The target is the CRISPR-associated endoribonuclease Cas2 from Spirochaetaceae.

Target sequence: MYVSIVCDFNSDNSRKVVDSILMQYGFNRVQTDTYEMNSIGDNSVSKLKLEIDRHCDAFDKVRLYQYPLDHKLVISYLHEKRWKKKIILDKSIIKG

Starting minibinder sequence: SLKEKEKELSKYMKLVKEFAEKDPKGKFDMDIKFIFTMLDNKKLSIDKKLEISKLMIEKLDQQ

Predicted starting complex, target first:
């Protein structure tokens, strides 16, 4: 799946550690605190989310924009040390 | 056709730019940064860019 990651770090330490983790996974750093990877598996994304949370404080914000199968966009966002999820479906796919 | 898809993608890019100008509190700054990052990815197909852009614009319009 395609994944883009946009970060808003409160701590420079969190920024440095998360950057190192993302580079080890093979993400491309496209600008400050912004990364993307054209192909990454679901299991790798699940492990990545745990590693990111482990090194973030309560004021760090991280969003993963995931374009998975079935023509939907999944946004996973870390807020106050909790991962939340929003699924965006194409309205033309939602049938009555 | 490819030309129609490129025109449609340019339309989505313009809409996102206009939306960004109307978001003074930066409520959607991360979403907007994602959209431009995805659009600049030369390895993504135009069909994928169009679908992601459509979904993101629908999200922005729901706010």
């Amino acid at each position: 799946m395609y994944v883009s990651i946009v970060c808003d770090f409160n701590s420079d330490n969190s920024r440095k550690v998360v950057d190192s983790i993302l580079m080890q996974y093979g993400f491309n750093r496209v600008q400050t605190d912004t990364y993307e990877m054209n192909s990454i598996g679901d299991n790798s994304v699940s492990k990545l989310k745990l590693e990111i949370d482990r090194h973030c404080d309560a004021f760090d914000k991280v969003r993963l924009y995931q374009y998975p199968l079935d023509h939907k966009l999944v946004i996973s966002y870390l807020h106050e040390k909790r991962w939340k999820k929003k699924i965006i479906l194409d309205k033309s796919i939602i049938k009555g | 056709s490819l030309k129609e898809k490129e025109k449609e993608l340019s339309k989505y890019m313009k809409l996102v730019k206009e939306f960004a100008e109307k978001d003074p509190k930066g409520k959607f700054d991360m979403d907007i940064k994602f959209i431009f990052t995805m659009l600049d990815n030369k390895k993504l197909s135009i069909d994928k860019k169009l679908e992601i852009s459509k979904l993101m614009i629908e999200k922005l319009d729901q706010q």

All structures and binding outcomes described here are computed predictions, not laboratory measurements.

Trial 1 changes L to K at position 44 of the starting binder, which serves as the template until a better variant replaces it. L44 sits in a loop and rests against target Y2. Predicted affinity falls sharply. The lysine finds no lasting partner, and the binder adopts a different pose. A nonpolar contact with Y2 probably helps to position this loop, and a charged side chain is a poor stand-in. The template keeps L44.

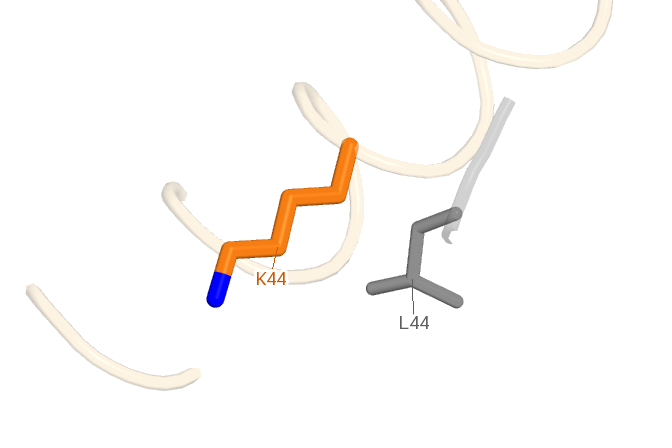
L to K at position 44, with the old binder overlaid on the new pose; close-ups show the old side chain in gray, the new in orange and target residues in blue, though none is near enough here. These views use one predicted model apiece and draw its polar contacts as dashes; some don't hold up in repeat predictions, and the text doesn't count them.

Trial 2 changes M to Q at position 30, in helix 2. The methionine lies against target V6, C7, K61 and R63 and has a backbone hydrogen bond to target Y65. Predicted binding is greatly reduced, and the variant cannot be placed reliably on the target. Glutamine has a similar length, so the likely problem is its polar amide, which suits this largely nonpolar contact less well than a thioether does.

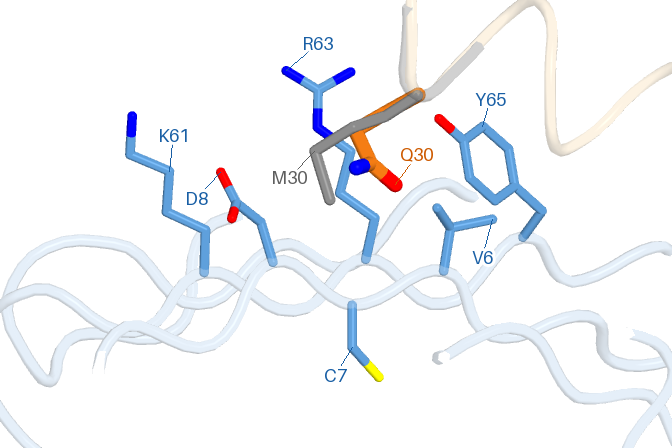
M to Q at position 30, overlaid on the template pose, with target V6, C7, K61, R63 and Y65.

Trial 3 substitutes L to I at position 44, the loop residue that touches target Y2. Predicted binding is essentially unchanged, and the template stays as it is. Isoleucine meets the same tyrosine, which suggests that hydrophobic character matters more here than where the side chain branches.

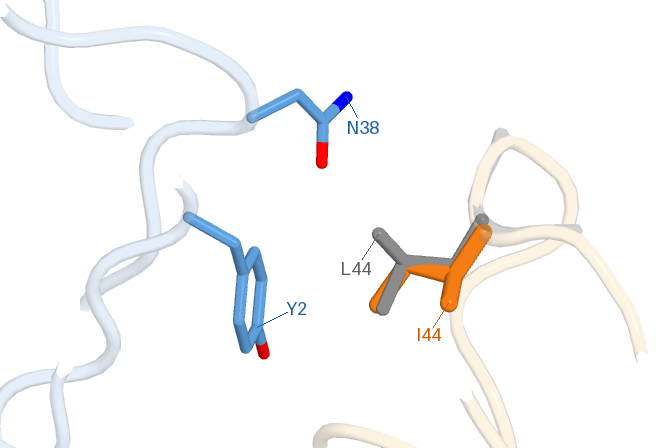
L to I at position 44, with target Y2 and N38.

In trial 4 the substitution is F to W at position 34. This helix 2 phenylalanine contacts Y2, S4, Y65 and L73 on the target's strands. The change is predicted to be very harmful. No dependable arrangement of the complex emerges, possibly because the larger indole cannot fit the space that the phenyl ring occupies.

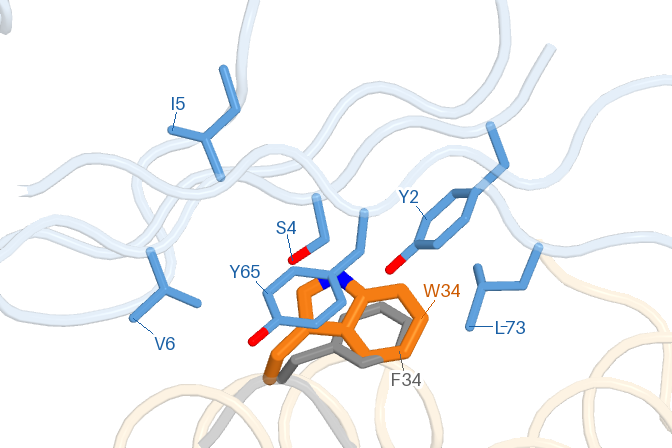
F to W at position 34, overlaid on the template pose, with target Y2, S4, Y65 and L73.

Trial 5 changes N to D at position 41, a loop residue that hydrogen bonds to target E36 and N38. Predicted affinity decreases steeply, and the binder's placement becomes uncertain. Aspartate has nearly the shape of asparagine but lacks its hydrogen bond donor, and its negative charge would probably be repelled by E36.

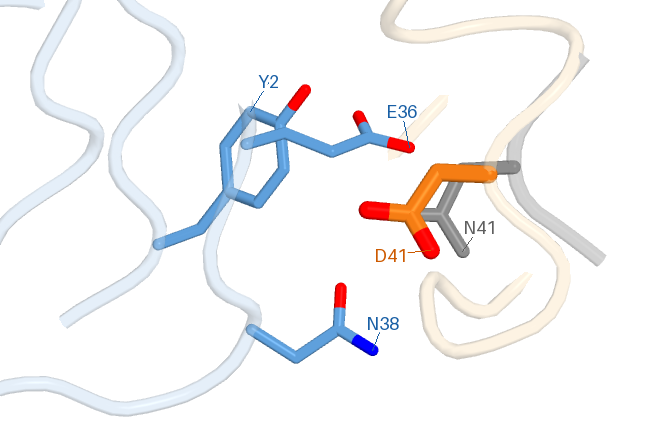
N to D at position 41, overlaid on the template pose, with target Y2, E36 and N38.

Trial 6 tests K to Q at position 33 in helix 2, where the lysine lies along target V6, Q31 and T34. There is a large fall in predicted affinity. Glutamine forms a hydrogen bond to T34 but gives up the packing against all three residues. The long aliphatic stem of lysine seems to matter, although the loss of positive charge may also contribute.

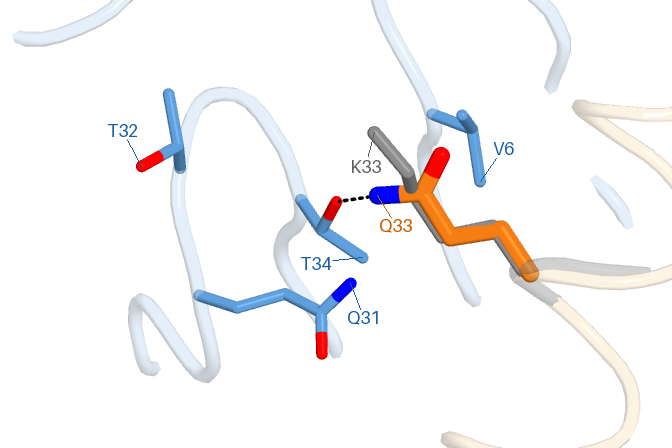
K to Q at position 33, with target V6, Q31, T32 and T34.

Trial 7 changes L to H at position 55, in helix 3. The leucine nestles among target K72, L73, I88, L89 and D90. Predicted binding is much reduced. Histidine keeps most of these neighbors and hydrogen bonds to the target backbone at H71, I88 and D90, while binder K54 loses its salt bridge to D90. The new bonds apparently do not repay the cost of putting a polar ring among aliphatic side chains.

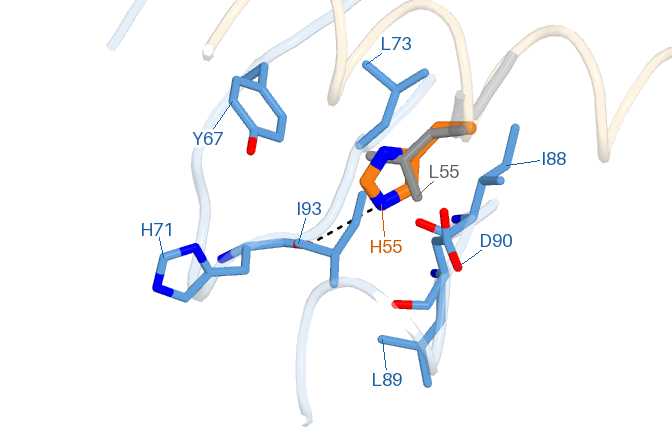
L to H at position 55, with target H71, L73, I88, L89 and D90.

Trial 8 substitutes M to L at position 30, replacing the side chain that spans target V6, C7, K61 and R63. Predicted affinity decreases. Leucine still reaches V6 and R63, but the contacts with C7 and K61 disappear, as does the backbone hydrogen bond to target Y65. Taken with the larger loss for glutamine, this suggests that the site prefers a side chain that is nonpolar and also long and flexible.

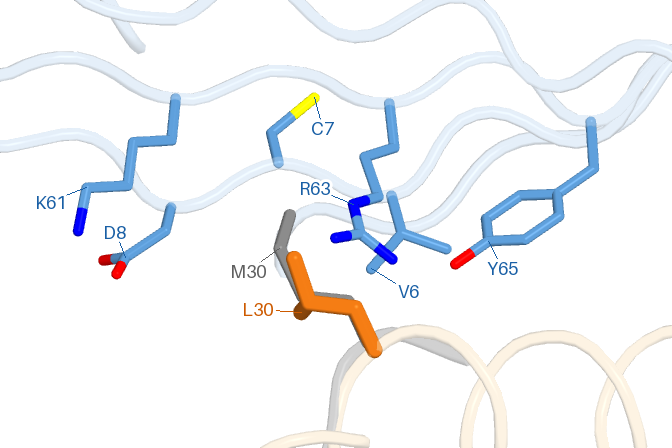
M to L at position 30, with target V6, C7, K61, R63 and Y65.

Trial 9 changes D to K at position 29, a helix 2 residue with no persistent target contact. Predicted affinity rises, and the variant becomes the template. The lysine has no regular partner in this model either. Nearby, binder K33 gains hydrogen bonds to target T34 and the backbone of T32, while binder T37 and K54 lose packing against target V30 and D90, respectively. These shifts do not clearly explain the gain; a better charge match with acidic target residues is one possibility.

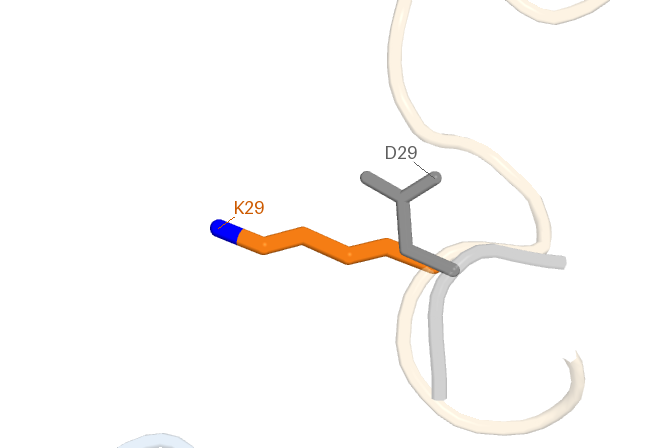
D to K at position 29, with no target residue near enough to draw.

Trial 10 tests D to S at position 31 on the template carrying K29. From helix 2, the aspartate forms a salt bridge with target R63 and both touches and hydrogen bonds to target Y65. The substitution is predicted to be strongly harmful. Serine preserves the hydrogen bonds but loses the salt bridge and the packing, so the carboxylate's pairing with R63 is probably an important anchor.

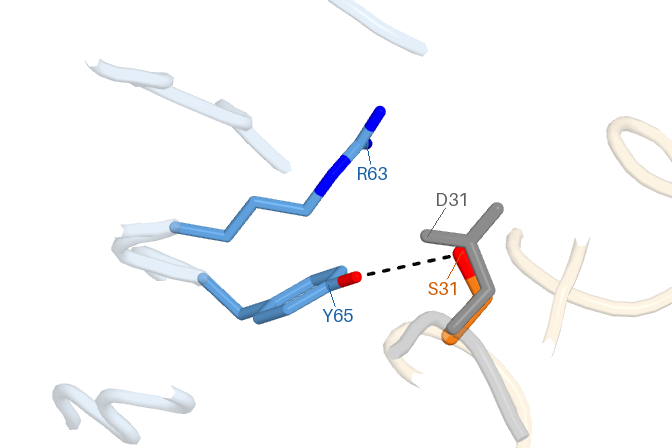
D to S at position 31, with target R63 and Y65.

In trial 11 the change is D to E at position 47, a helix 3 residue that does not consistently touch the target. It is predicted to be harmless but brings no clear benefit, so D47 stays. Glutamate also remains clear of the interface, where the same charge on a longer side chain presumably matters little.

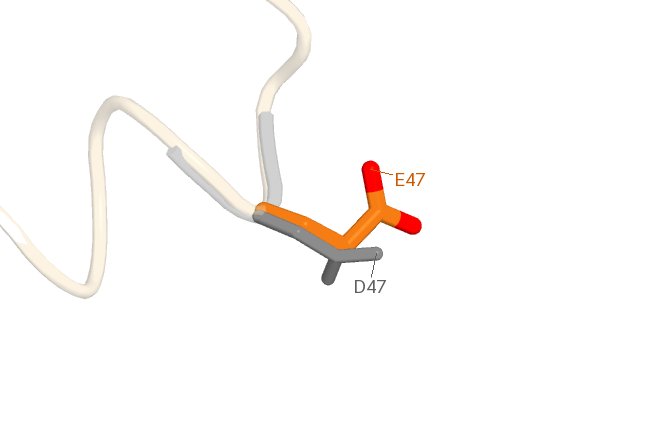
D to E at position 47, with no target residue in drawing range.

Trial 12 changes F to V at position 34, whose ring rests on target S4 and Y65 in the current template. Predicted affinity falls a long way. Valine touches both residues, but binder M30 slips away from target C7 and K61, and binder K33 from target Q31, even as other contacts form. A small, beta-branched residue may underfill the site and alter how helix 2 sits.

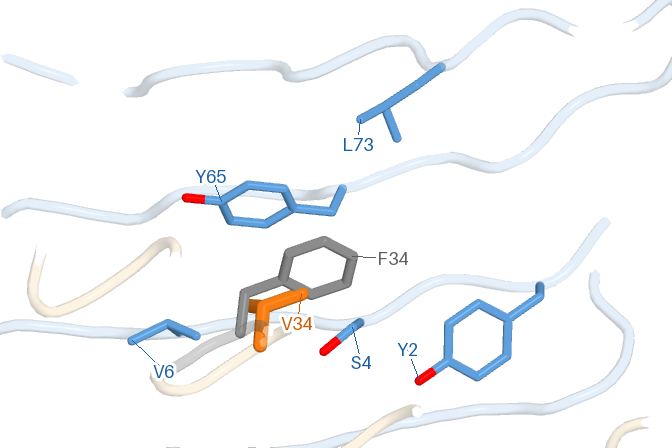
F to V at position 34, with target Y2, S4, V6, Y65 and L73.

Trial 13 substitutes F to D at position 34, again replacing the ring against target S4 and Y65. Predicted binding is severely reduced, with no well-defined pose. Burying a carboxylate here is likely to be costly. Together, the tryptophan, valine and aspartate variants point to a site that selects for both hydrophobicity and size.

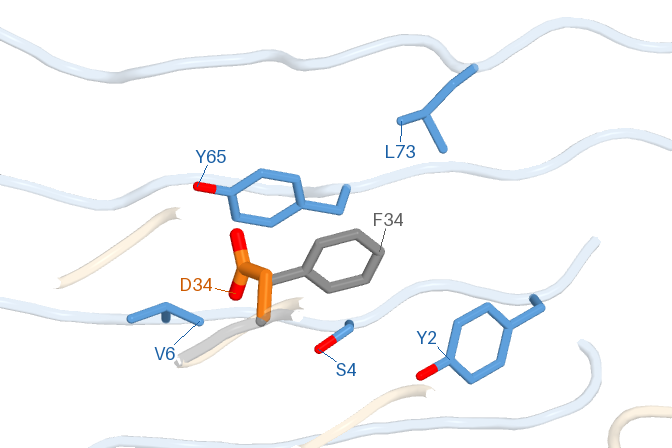
F to D at position 34, overlaid on the template pose, with target Y2, S4, V6, Y65 and L73.

Trial 14 changes E to M at position 51, in helix 3. The glutamate contacts and hydrogen bonds to target Y67 and H71, and lies near the like charge of target D90. Predicted affinity increases, and M51 joins K29 in the template. Methionine gives up the hydrogen bonds and lies against Y67, H71 and D90. It may simply fit this surface better than glutamate does.

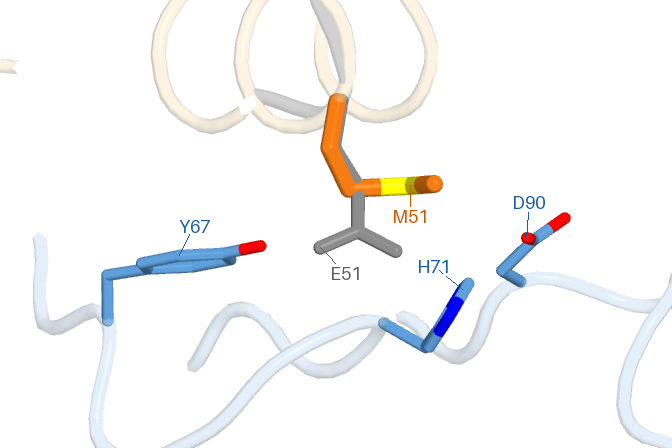
E to M at position 51, with target Y67, H71 and D90.

Trial 15 tests M to D at position 51, where the methionine now touches target Y67, H71 and D90. Predicted affinity holds about level, and the template retains M51. Aspartate hydrogen bonds to Y67 and H71, including the H71 backbone, despite sitting close to the acidic target residues D70 and D90. Removal of negative charge is therefore unlikely to be the whole explanation for trial 14. Nonpolar packing and a short polar side chain seem to be comparable solutions.

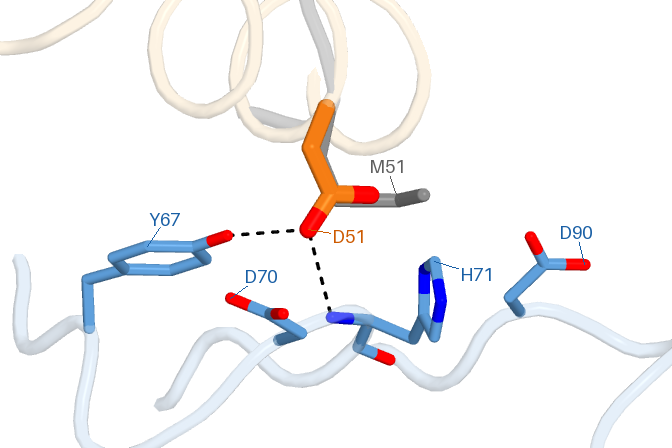
M to D at position 51, with target Y67, D70, H71 and D90.

Trial 16 changes N to H at position 41, whose amide links the binder loop to target E36 and N38. Predicted binding is reduced. Histidine keeps a hydrogen bond to E36 and adds contact with target Y2, but the bond to N38 is gone, and binder K43 no longer touches N38 either. As the aspartate variant also suggests, a compact neutral amide appears best able to serve both partners.

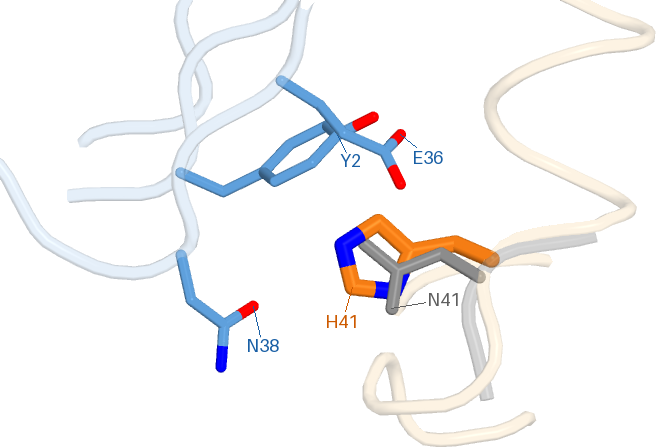
N to H at position 41, with target Y2, E36 and N38.

Trial 17 substitutes K to Y at position 59, in helix 3. The lysine lies against target I75, K86 and I88, with its positive charge close to target R63. Predicted affinity rises, and Y59 enters the template. Tyrosine retains that packing and hydrogen bonds to R63, although binder M30 loses its backbone bond to target Y65. The likely benefit is that a repulsion gives way to a favorable polar contact while the ring covers the isoleucines.

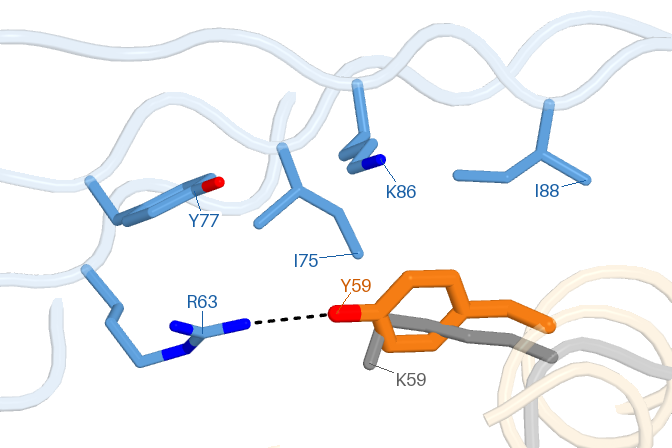
K to Y at position 59, with target R63, I75, Y77, K86 and I88.

The best design in the series combines D to K at position 29, E to M at position 51 and K to Y at position 59. Its predicted binding is greatly improved over the start, and its interface is modelled with confidence. In this complex, binder K29 forms a salt bridge with target D8, consistent with a charge effect in trial 9.

Final sequence: SLKEKEKELSKYMKLVKEFAEKDPKGKFKMDIKFIFTMLDNKKLSIDKKLMISKLMIEYLDQQ

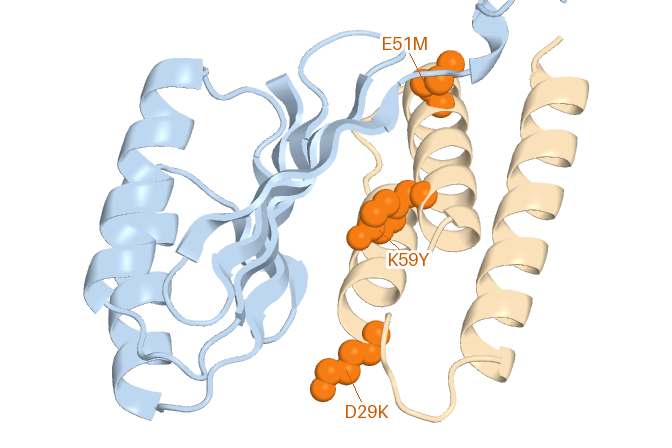
The whole final complex, with the target in pale blue, the binder in pale orange and the substituted side chains as orange spheres.

Against this target, the predictions favor a binder that lays two helices and their connecting loop across the Cas2 strands. On binder helix 2, they favor a flexible nonpolar methionine at 30, an aspartate at 31 to pair with target R63, a long lysine at 33 and a phenyl ring at 34, with lysine preferred to aspartate at 29. The loop does best with a neutral amide at 41 for target E36 and N38, and with leucine or isoleucine at 44 for target Y2. On helix 3, the preferences are leucine at 55 and tyrosine at 59, while 51 accepts methionine or aspartate and 47 tolerates either acidic residue.

The changes predicted to be worth avoiding are polar or charged groups at binder positions 30, 34, 44 and 55, a larger or smaller residue at 34, an acid facing target E36, and loss of the salt bridge at 31. New hydrogen bonds at 33 or 55 are not predicted to make up for the side chains they displace.